# Shaping a nanobody to bacterial ribosomal protein uL24

The binder covers a surface of strands and loops on uL24, a protein of the bacterial large ribosomal subunit, where charged side chains mingle with hydrophobic ones.

Target sequence: MHVRRDDVVQVIAGDDAGKTGRILKVLSDKNRVVVEGINYIFKHVRRSQKQPQGGRVQKESPIAVSNVMLMCQNKSCKRFEKTVRIRQRTLPDGTKARVCVKCNEPVGATE

Starting nanobody: EVQLVESGGGLVRAGGSLRLSCAASLRNPRLYLVGMGWFRQDPGKEREFVAAILVSFNNISYPDSVKGRFTISKDNARNAVYLQMNNLKPEDTAVYYCAVGVRYYGSLELLIYWGQGTQVTVSS

Co-folded model of the target and the binder:
Amino acid sequence: MHVRRDDVVQVIAGDDAGKTGRILKVLSDKNRVVVEGINYIFKHVRRSQKQPQGGRVQKESPIAVSNVMLMCQNKSCKRFEKTVRIRQRTLPDGTKARVCVKCNEPVGATE
Amino acid sequence: EVQLVESGGGLVRAGGSLRLSCAASLRNPRLYLVGMGWFRQDPGKEREFVAAILVSFNNISYPDSVKGRFTISKDNARNAVYLQMNNLKPEDTAVYYCAVGVRYYGSLELLIYWGQGTQVTVSS
């Protein structure tokens, strides 16, 4: 469980398996994440919506962090836009990054 | 804050095709589109989910009743969503509504806006 807000992940288990989204929030105390467009959009609108006037407030329900896997964002990588394992790397400027094990480029924000 | 313009409905014979279009105008720069989709409704029935697509990724959903016959697509530059409906059947007759989900930057809340609806009628 080494994900942060704004990471791009794929859901790997559950009803939304195979779908991709950006992490909106990490709930560290519950080992859960909120992923944009996952476990909420349109399915819940169909069940709960009758006739909205200028918008009905809803939000994505959290899912277990074990159900997501980081995706490589490097366009030059063979794993571009696919799930990858990560490792921690210290960059030349001294900052730490979570990097794709296949291309050694960052998958998200550096520390 | 959000304006939706729907088009493309009409009368068609069974086995025919129609293409629905919906364009969203976001008048607040702090809002962004999350997803777009289509629902349909017969008089006296609940609104039925037809198709959805996310703006940022290729997350597409259909119920079994339309899978293989309907195709949703998007044009992110125009904030537009399209529904290609092929092999139409009389039971596809309904008012079709465009729906968009938007979010303020920094908010977890998803706001849902609906179009006015467009009639699709499939004869005999």
């Amino acid at each position: 469980m080494h994900v942060r807000r704004d990471d791009v992940v794929q859901v790997i288990a559950g009803d939304d398996a195979g779908k991709t989204g950006r992490i909106l929030k990490v709930l560290s105390d519950k080992n859960r994440v909120v992923v944009e467009g996952i476990n909420y959009i349109f399915k819940h609108v169909r069940r709960s919506q009758k006739q909205p006037q200028g918008g009905r407030v809803q939000k994505e329900s959290p899912i277990a962090v074990s159900n997501v896997m980081l995706m490589c964002q490097n366009k030059s990588c063979k794993r571009f836009e696919k799930t990858v394992r990560i490792r921690q790397r210290t960059l030349p400027d001294g900052t730490k990054a979570r990097v794709c094990v296949k291309c050694n480029e960052p998958v998200g924000a550096t520390e | 804050e959000v304006q939706l313009v729907e088009s493309g409905g009409g009368l068609v014979r069974a086995g025919g095709s129609l293409r629905l279009s919906c364009a969203a105008s976001l008048r607040n720069p702090r809002l962004y589109l999350v997803g777009m989709g289509w629902f349909r409704q017969d008089p006296g029935k609940e609104r039925e989910f037809v198709a959805a697509i996310l703006v940022s990724f290729n997350n597409i959903s259909y119920p079994d009743s339309v899978k293989g016959r309907f195709t949703i697509s998007k044009d992110n530059a125009r904030n537009a969503v399209y529904l290609q409906m092929n092999n139409l059947k009389p039971e596809d007759t309904a008012v079709y509504y465009c729906a968009v989900g938007v979010r303020y930057y920094g908010s977890l809340e998803l706001l849902i806006y609906w179009g006015q609806g467009t009639q699709v009628t499939v004869s005999s």

All structures and binding effects here are computed, not measured. Numbering is sequential along each chain, with no antibody scheme. Each step mutates the nanobody and compares it with the parent, the best design so far.

## CDR3 and CDR2

Does the binder bind the target better with R to Y at position 103?

Prediction: No, far worse. In CDR3, R103 forms salt bridges with target E36 and E60. Tyrosine has no positive charge to offer these acids, which may be why the variant cannot be placed reliably on the target.

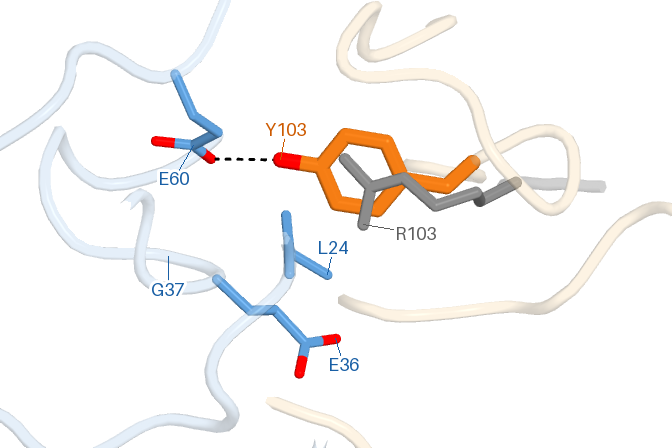
R to Y at position 103 near target E36 and E60, with the old side chain gray, the new one orange and target residues blue. The close-ups each come from a single predicted structure, whose polar contacts are dashed; the discussion ignores those that don't recur across predictions.

Is the variant with A to V at position 52 a stronger binder than the parent?

Prediction: No, equivalent. Both side chains rest against target F42 from CDR2, and valine's extra bulk finds no new partner.

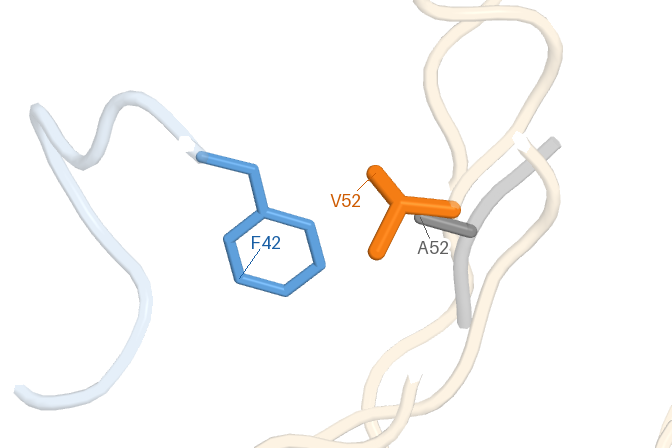
A to V at position 52 beside target F42.

Would L to S at position 111 make binding weaker or stronger?

Prediction: Probably neither. This CDR3 leucine only grazes target R56 and V57, and serine brushes these and G55. There seems to be little hydrophobic contact to lose.

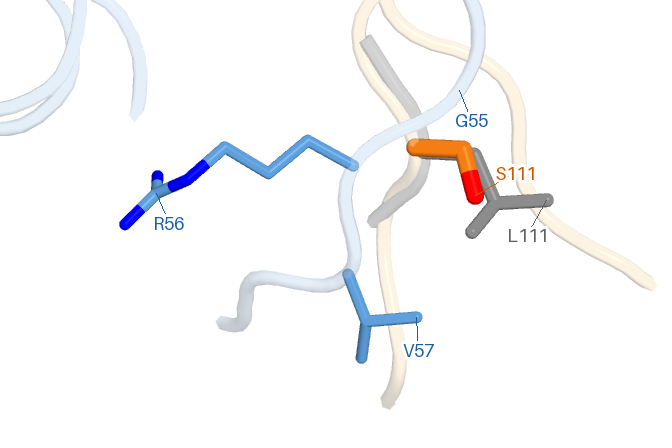
L to S at position 111 near target G55, R56 and V57.

Does L to I at position 111 reduce binding?

Prediction: No, binding holds. Isoleucine also sits loosely, skimming target G55 and R56. Binder R103 gains contact with target L24, to no clear benefit.

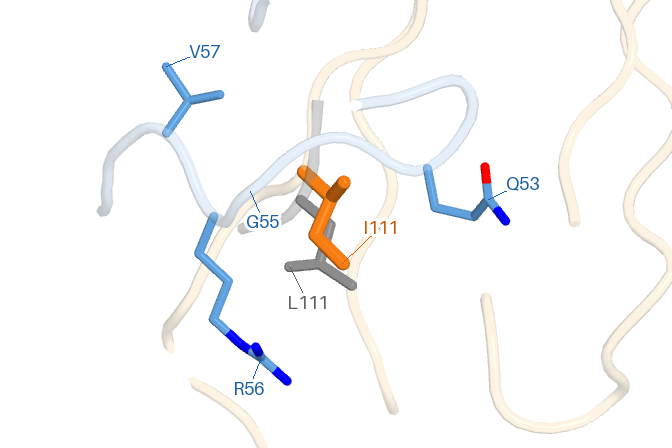
L to I at position 111 near target G55, R56 and V57.

Does the binder do better with Y to T at position 113?

Prediction: No, about the same. Neither residue makes lasting contact with the target from this end of CDR3, so the ring appears dispensable.

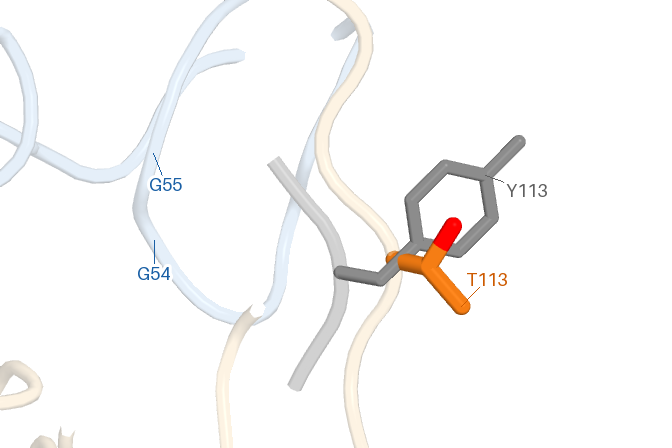
Y to T at position 113 near target G54 and G55.

Does L to I at position 110 give a stronger binder?

Prediction: No, an equivalent one. In CDR3, leucine lies against target I41, whereas isoleucine meets Y40, Q58, K59 and E60. Both keep a backbone hydrogen bond with target Q58, and the wider contact brings no advantage.

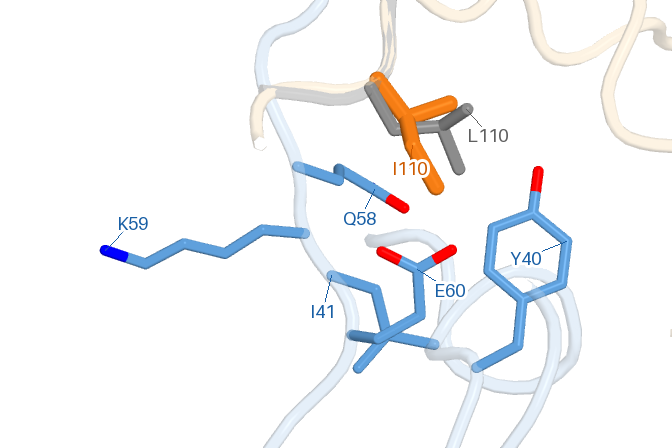
L to I at position 110 among target Y40, I41, Q58, K59 and E60.

Would E to D at position 109 weaken binding or strengthen it?

Prediction: Probably neither. Both acids lean on target V57 from CDR3, with no salt bridge for the shorter side chain to break.

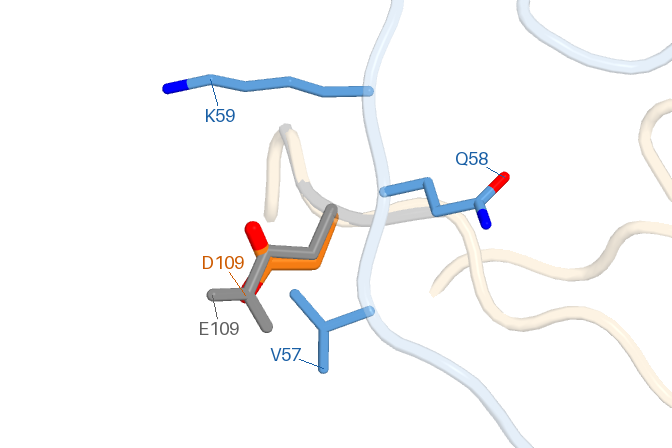
E to D at position 109 near target V57, Q58 and K59.

Does R to S at position 103 reduce binding?

Prediction: Yes, greatly. Serine cannot replace the salt bridges to target E36 and E60, and no dependable bound arrangement emerges. Since a small neutral residue fares as poorly as a large one, arginine's charge and reach probably matter.

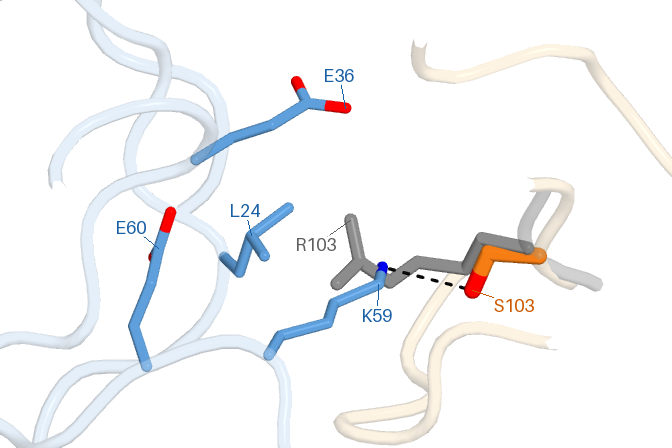
R to S at position 103 near target E36 and E60.

Does the target bind better with S to T at binder position 61?

Prediction: No, about the same. Threonine keeps this CDR2 position's hydrogen bond to target K19 and adds a contact with Y40 that makes little difference. The starting design is still the parent.

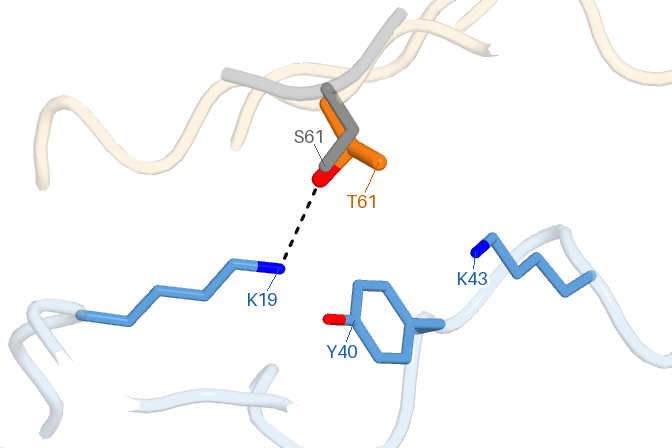
S to T at position 61 near target K19 and Y40.

## CDR1 and CDR3

Is the variant with G to F at position 35 a stronger binder?

Prediction: Yes, stronger. The CDR1 glycine hardly reaches target F42, while phenylalanine settles against both Y40 and F42, plausibly covering exposed aromatic surface.

Other contacts shift too. Binder E46 gains a salt bridge with target R46, binder R47 comes close to the like-charged target R47, and binder S61 trades its hydrogen bond to target K19 for contact with F42. The ring's own contacts may therefore be only part of the gain. This variant becomes the parent.

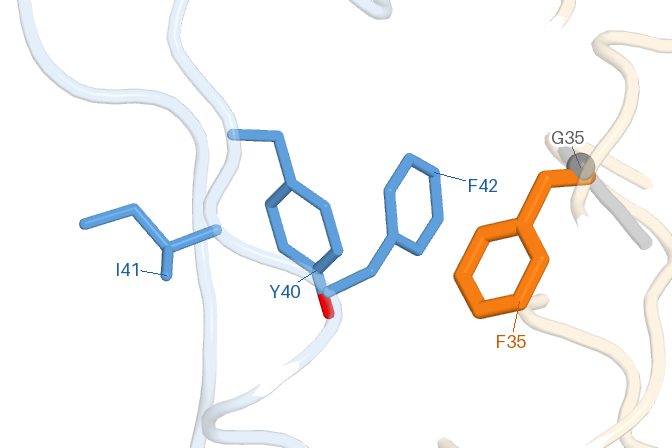
G to F at position 35 beside target Y40, I41 and F42.

Would Y to H at position 113 make this parent weaker or stronger?

Prediction: Probably neither. Tyrosine now skims target Q51 and P52, and histidine lies more closely against Q51 and G54. These contacts seem to count for little.

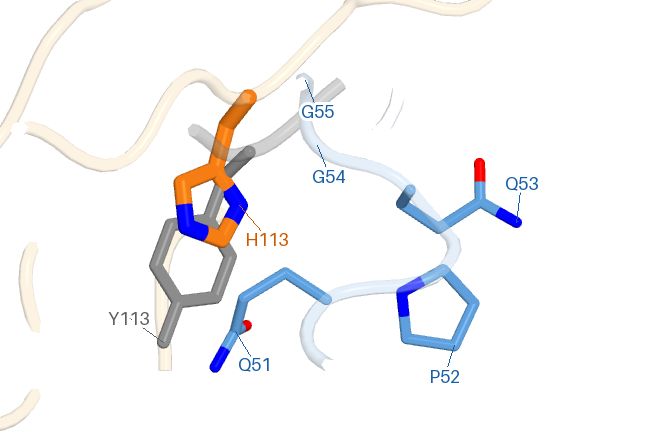
Y to H at position 113 near target Q51, P52 and G54.

Does V to P at position 34 reduce binding?

Prediction: Yes, it does. Both residues touch target E36 from CDR1, but the changes spread. Binder S61, R103 and E109 lose contact with target F42, L24 and V57 respectively, while binder I112 picks up V57. Proline's constrained backbone may alter how the binder sits, though the local contact does not explain the decline.

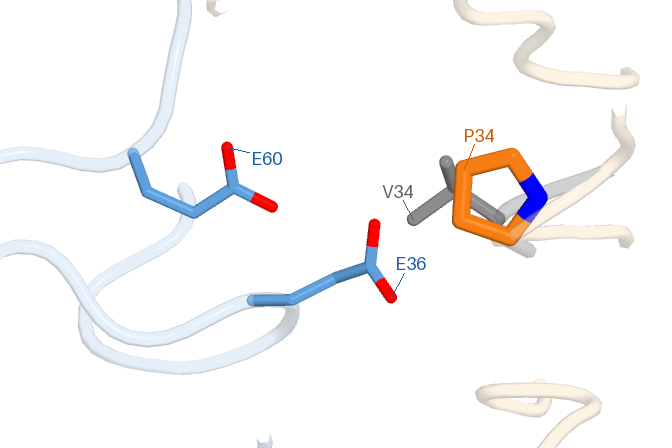
V to P at position 34 near target E36 and E60.

With F35 in the binder, does L to I at position 110 improve binding?

Prediction: No, it again stays about the same. Either side chain meets target Y40, and the backbone bond to Q58 persists. Binder R103 loses contact with target L24 at no evident cost.

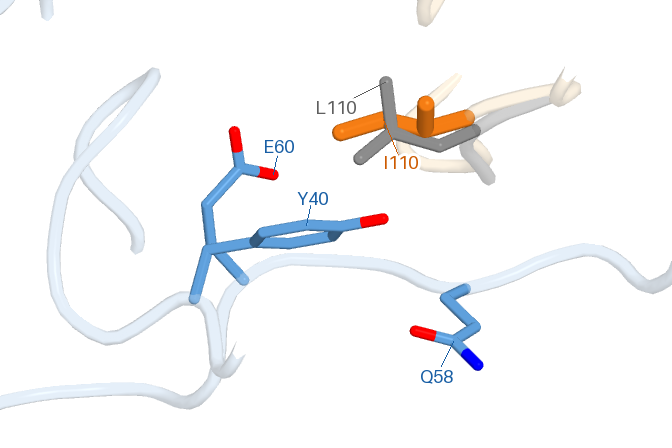
L to I at position 110 near target Y40, Q58 and E60.

Does G to L at position 101 give a stronger binder than the parent?

Prediction: Yes, much stronger. The CDR3 glycine has no stable contact, whereas leucine reaches target Y40, which binder F35 also touches. Together they probably form a hydrophobic cluster around that ring.

Binder F35 also gains target G37, binder L108 gains target K59, and binder E109 moves from target V57 to R56. The gain comes despite the loss of binder R103's contact with target L24 and binder L110's backbone bond to target Q58. This variant, carrying F35 and L101, becomes the parent.

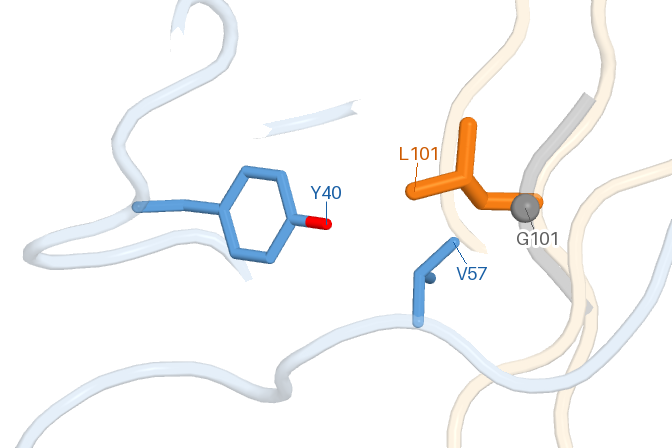
G to L at position 101 near target Y40 and V57.

Would V to Y at position 34 make binding weaker or stronger?

Prediction: Much weaker, most likely. Valine touches only target E36. Tyrosine extends to G37 and E60, hydrogen bonding with the backbone of G37 and with E60, and binder L54 gains contact with target E36. However, binder Y32 loses its hydrogen bonds to target R22 and E36, along with its packing against E36. The large ring seems to displace a useful neighbour. As with proline, replacing this valine disturbs contacts beyond its own.

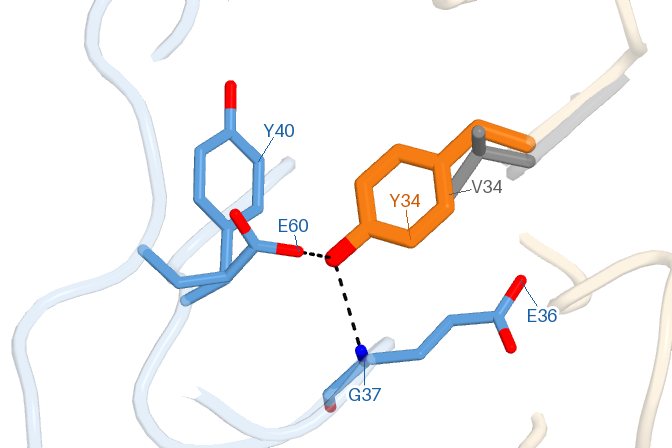
V to Y at position 34 among target E36, G37, Y40 and E60.

## The flanks of CDR3

Does Y to N at position 113 reduce binding?

Prediction: No, binding holds. Both residues only brush target Q53, and binder I112 gains a contact with target G54 that has no clear effect.

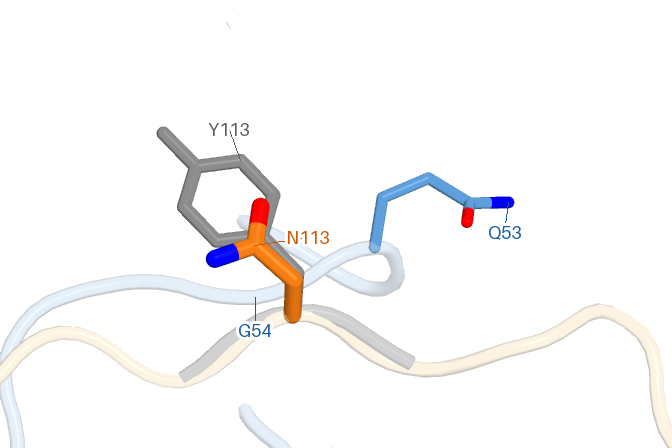
Y to N at position 113 near target Q53 and G54.

Does the binder bind better with L to I at position 108?

Prediction: No, about the same. Isoleucine keeps leucine's contacts with target L24, K25 and K59 and adds target V34. Either hydrophobic shape appears to suit this patch.

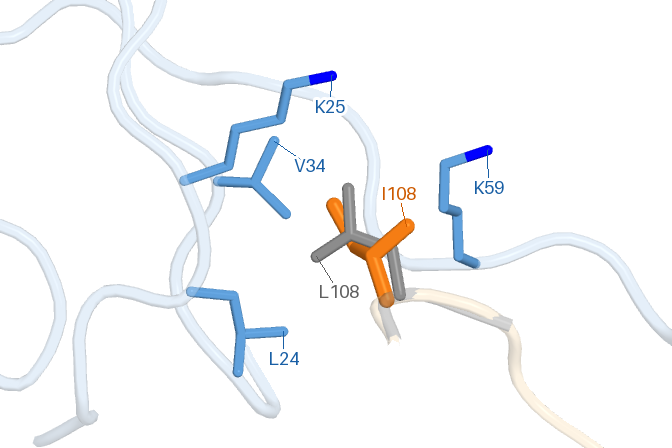
L to I at position 108 among target L24, K25, V34 and K59.

## The whole interface

The best design carries G to F at position 35 and G to L at position 101. It is predicted to bind far better than the starting nanobody, with a confidently modelled interface.

Final nanobody: EVQLVESGGGLVRAGGSLRLSCAASLRNPRLYLVFMGWFRQDPGKEREFVAAILVSFNNISYPDSVKGRFTISKDNARNAVYLQMNNLKPEDTAVYYCAVLVRYYGSLELLIYWGQGTQVTVSS

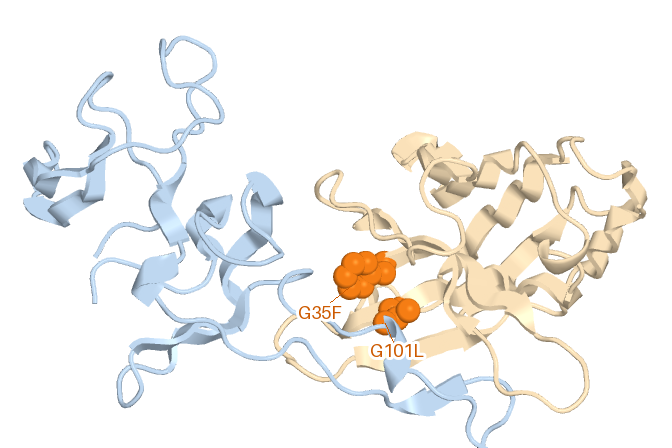
The final complex, with the target pale blue, the binder pale orange and the side chains that differ from the start as orange spheres.

What does this target want from a binder?

The predictions favor hydrophobic cover for target Y40 and F42, supplied by an aromatic residue at binder position 35 and an aliphatic one at 101. They also favor arginine at 103, facing target E36 and E60, and a compact valine at 34, which leaves binder Y32 free to hydrogen bond with target R22 and E36.

Around this core, binder F49 and A52 meet target F42, binder F57 lies against target V8, T20 and G21, and binder L110, I112 and W114 form backbone hydrogen bonds with target V57, G55 and Q53. Of these positions only 52 and 110 are varied, and both accept a similar hydrophobic residue. Conservative changes at 61, 108 and 109 are also neutral, and 111 and 113 tolerate broader ones.

The predictions argue against removing the charge at 103 and against proline or a bulky ring at 34. Extra contacts alone are no guide to better predicted binding, especially when they cost a neighbour its hydrogen bonds.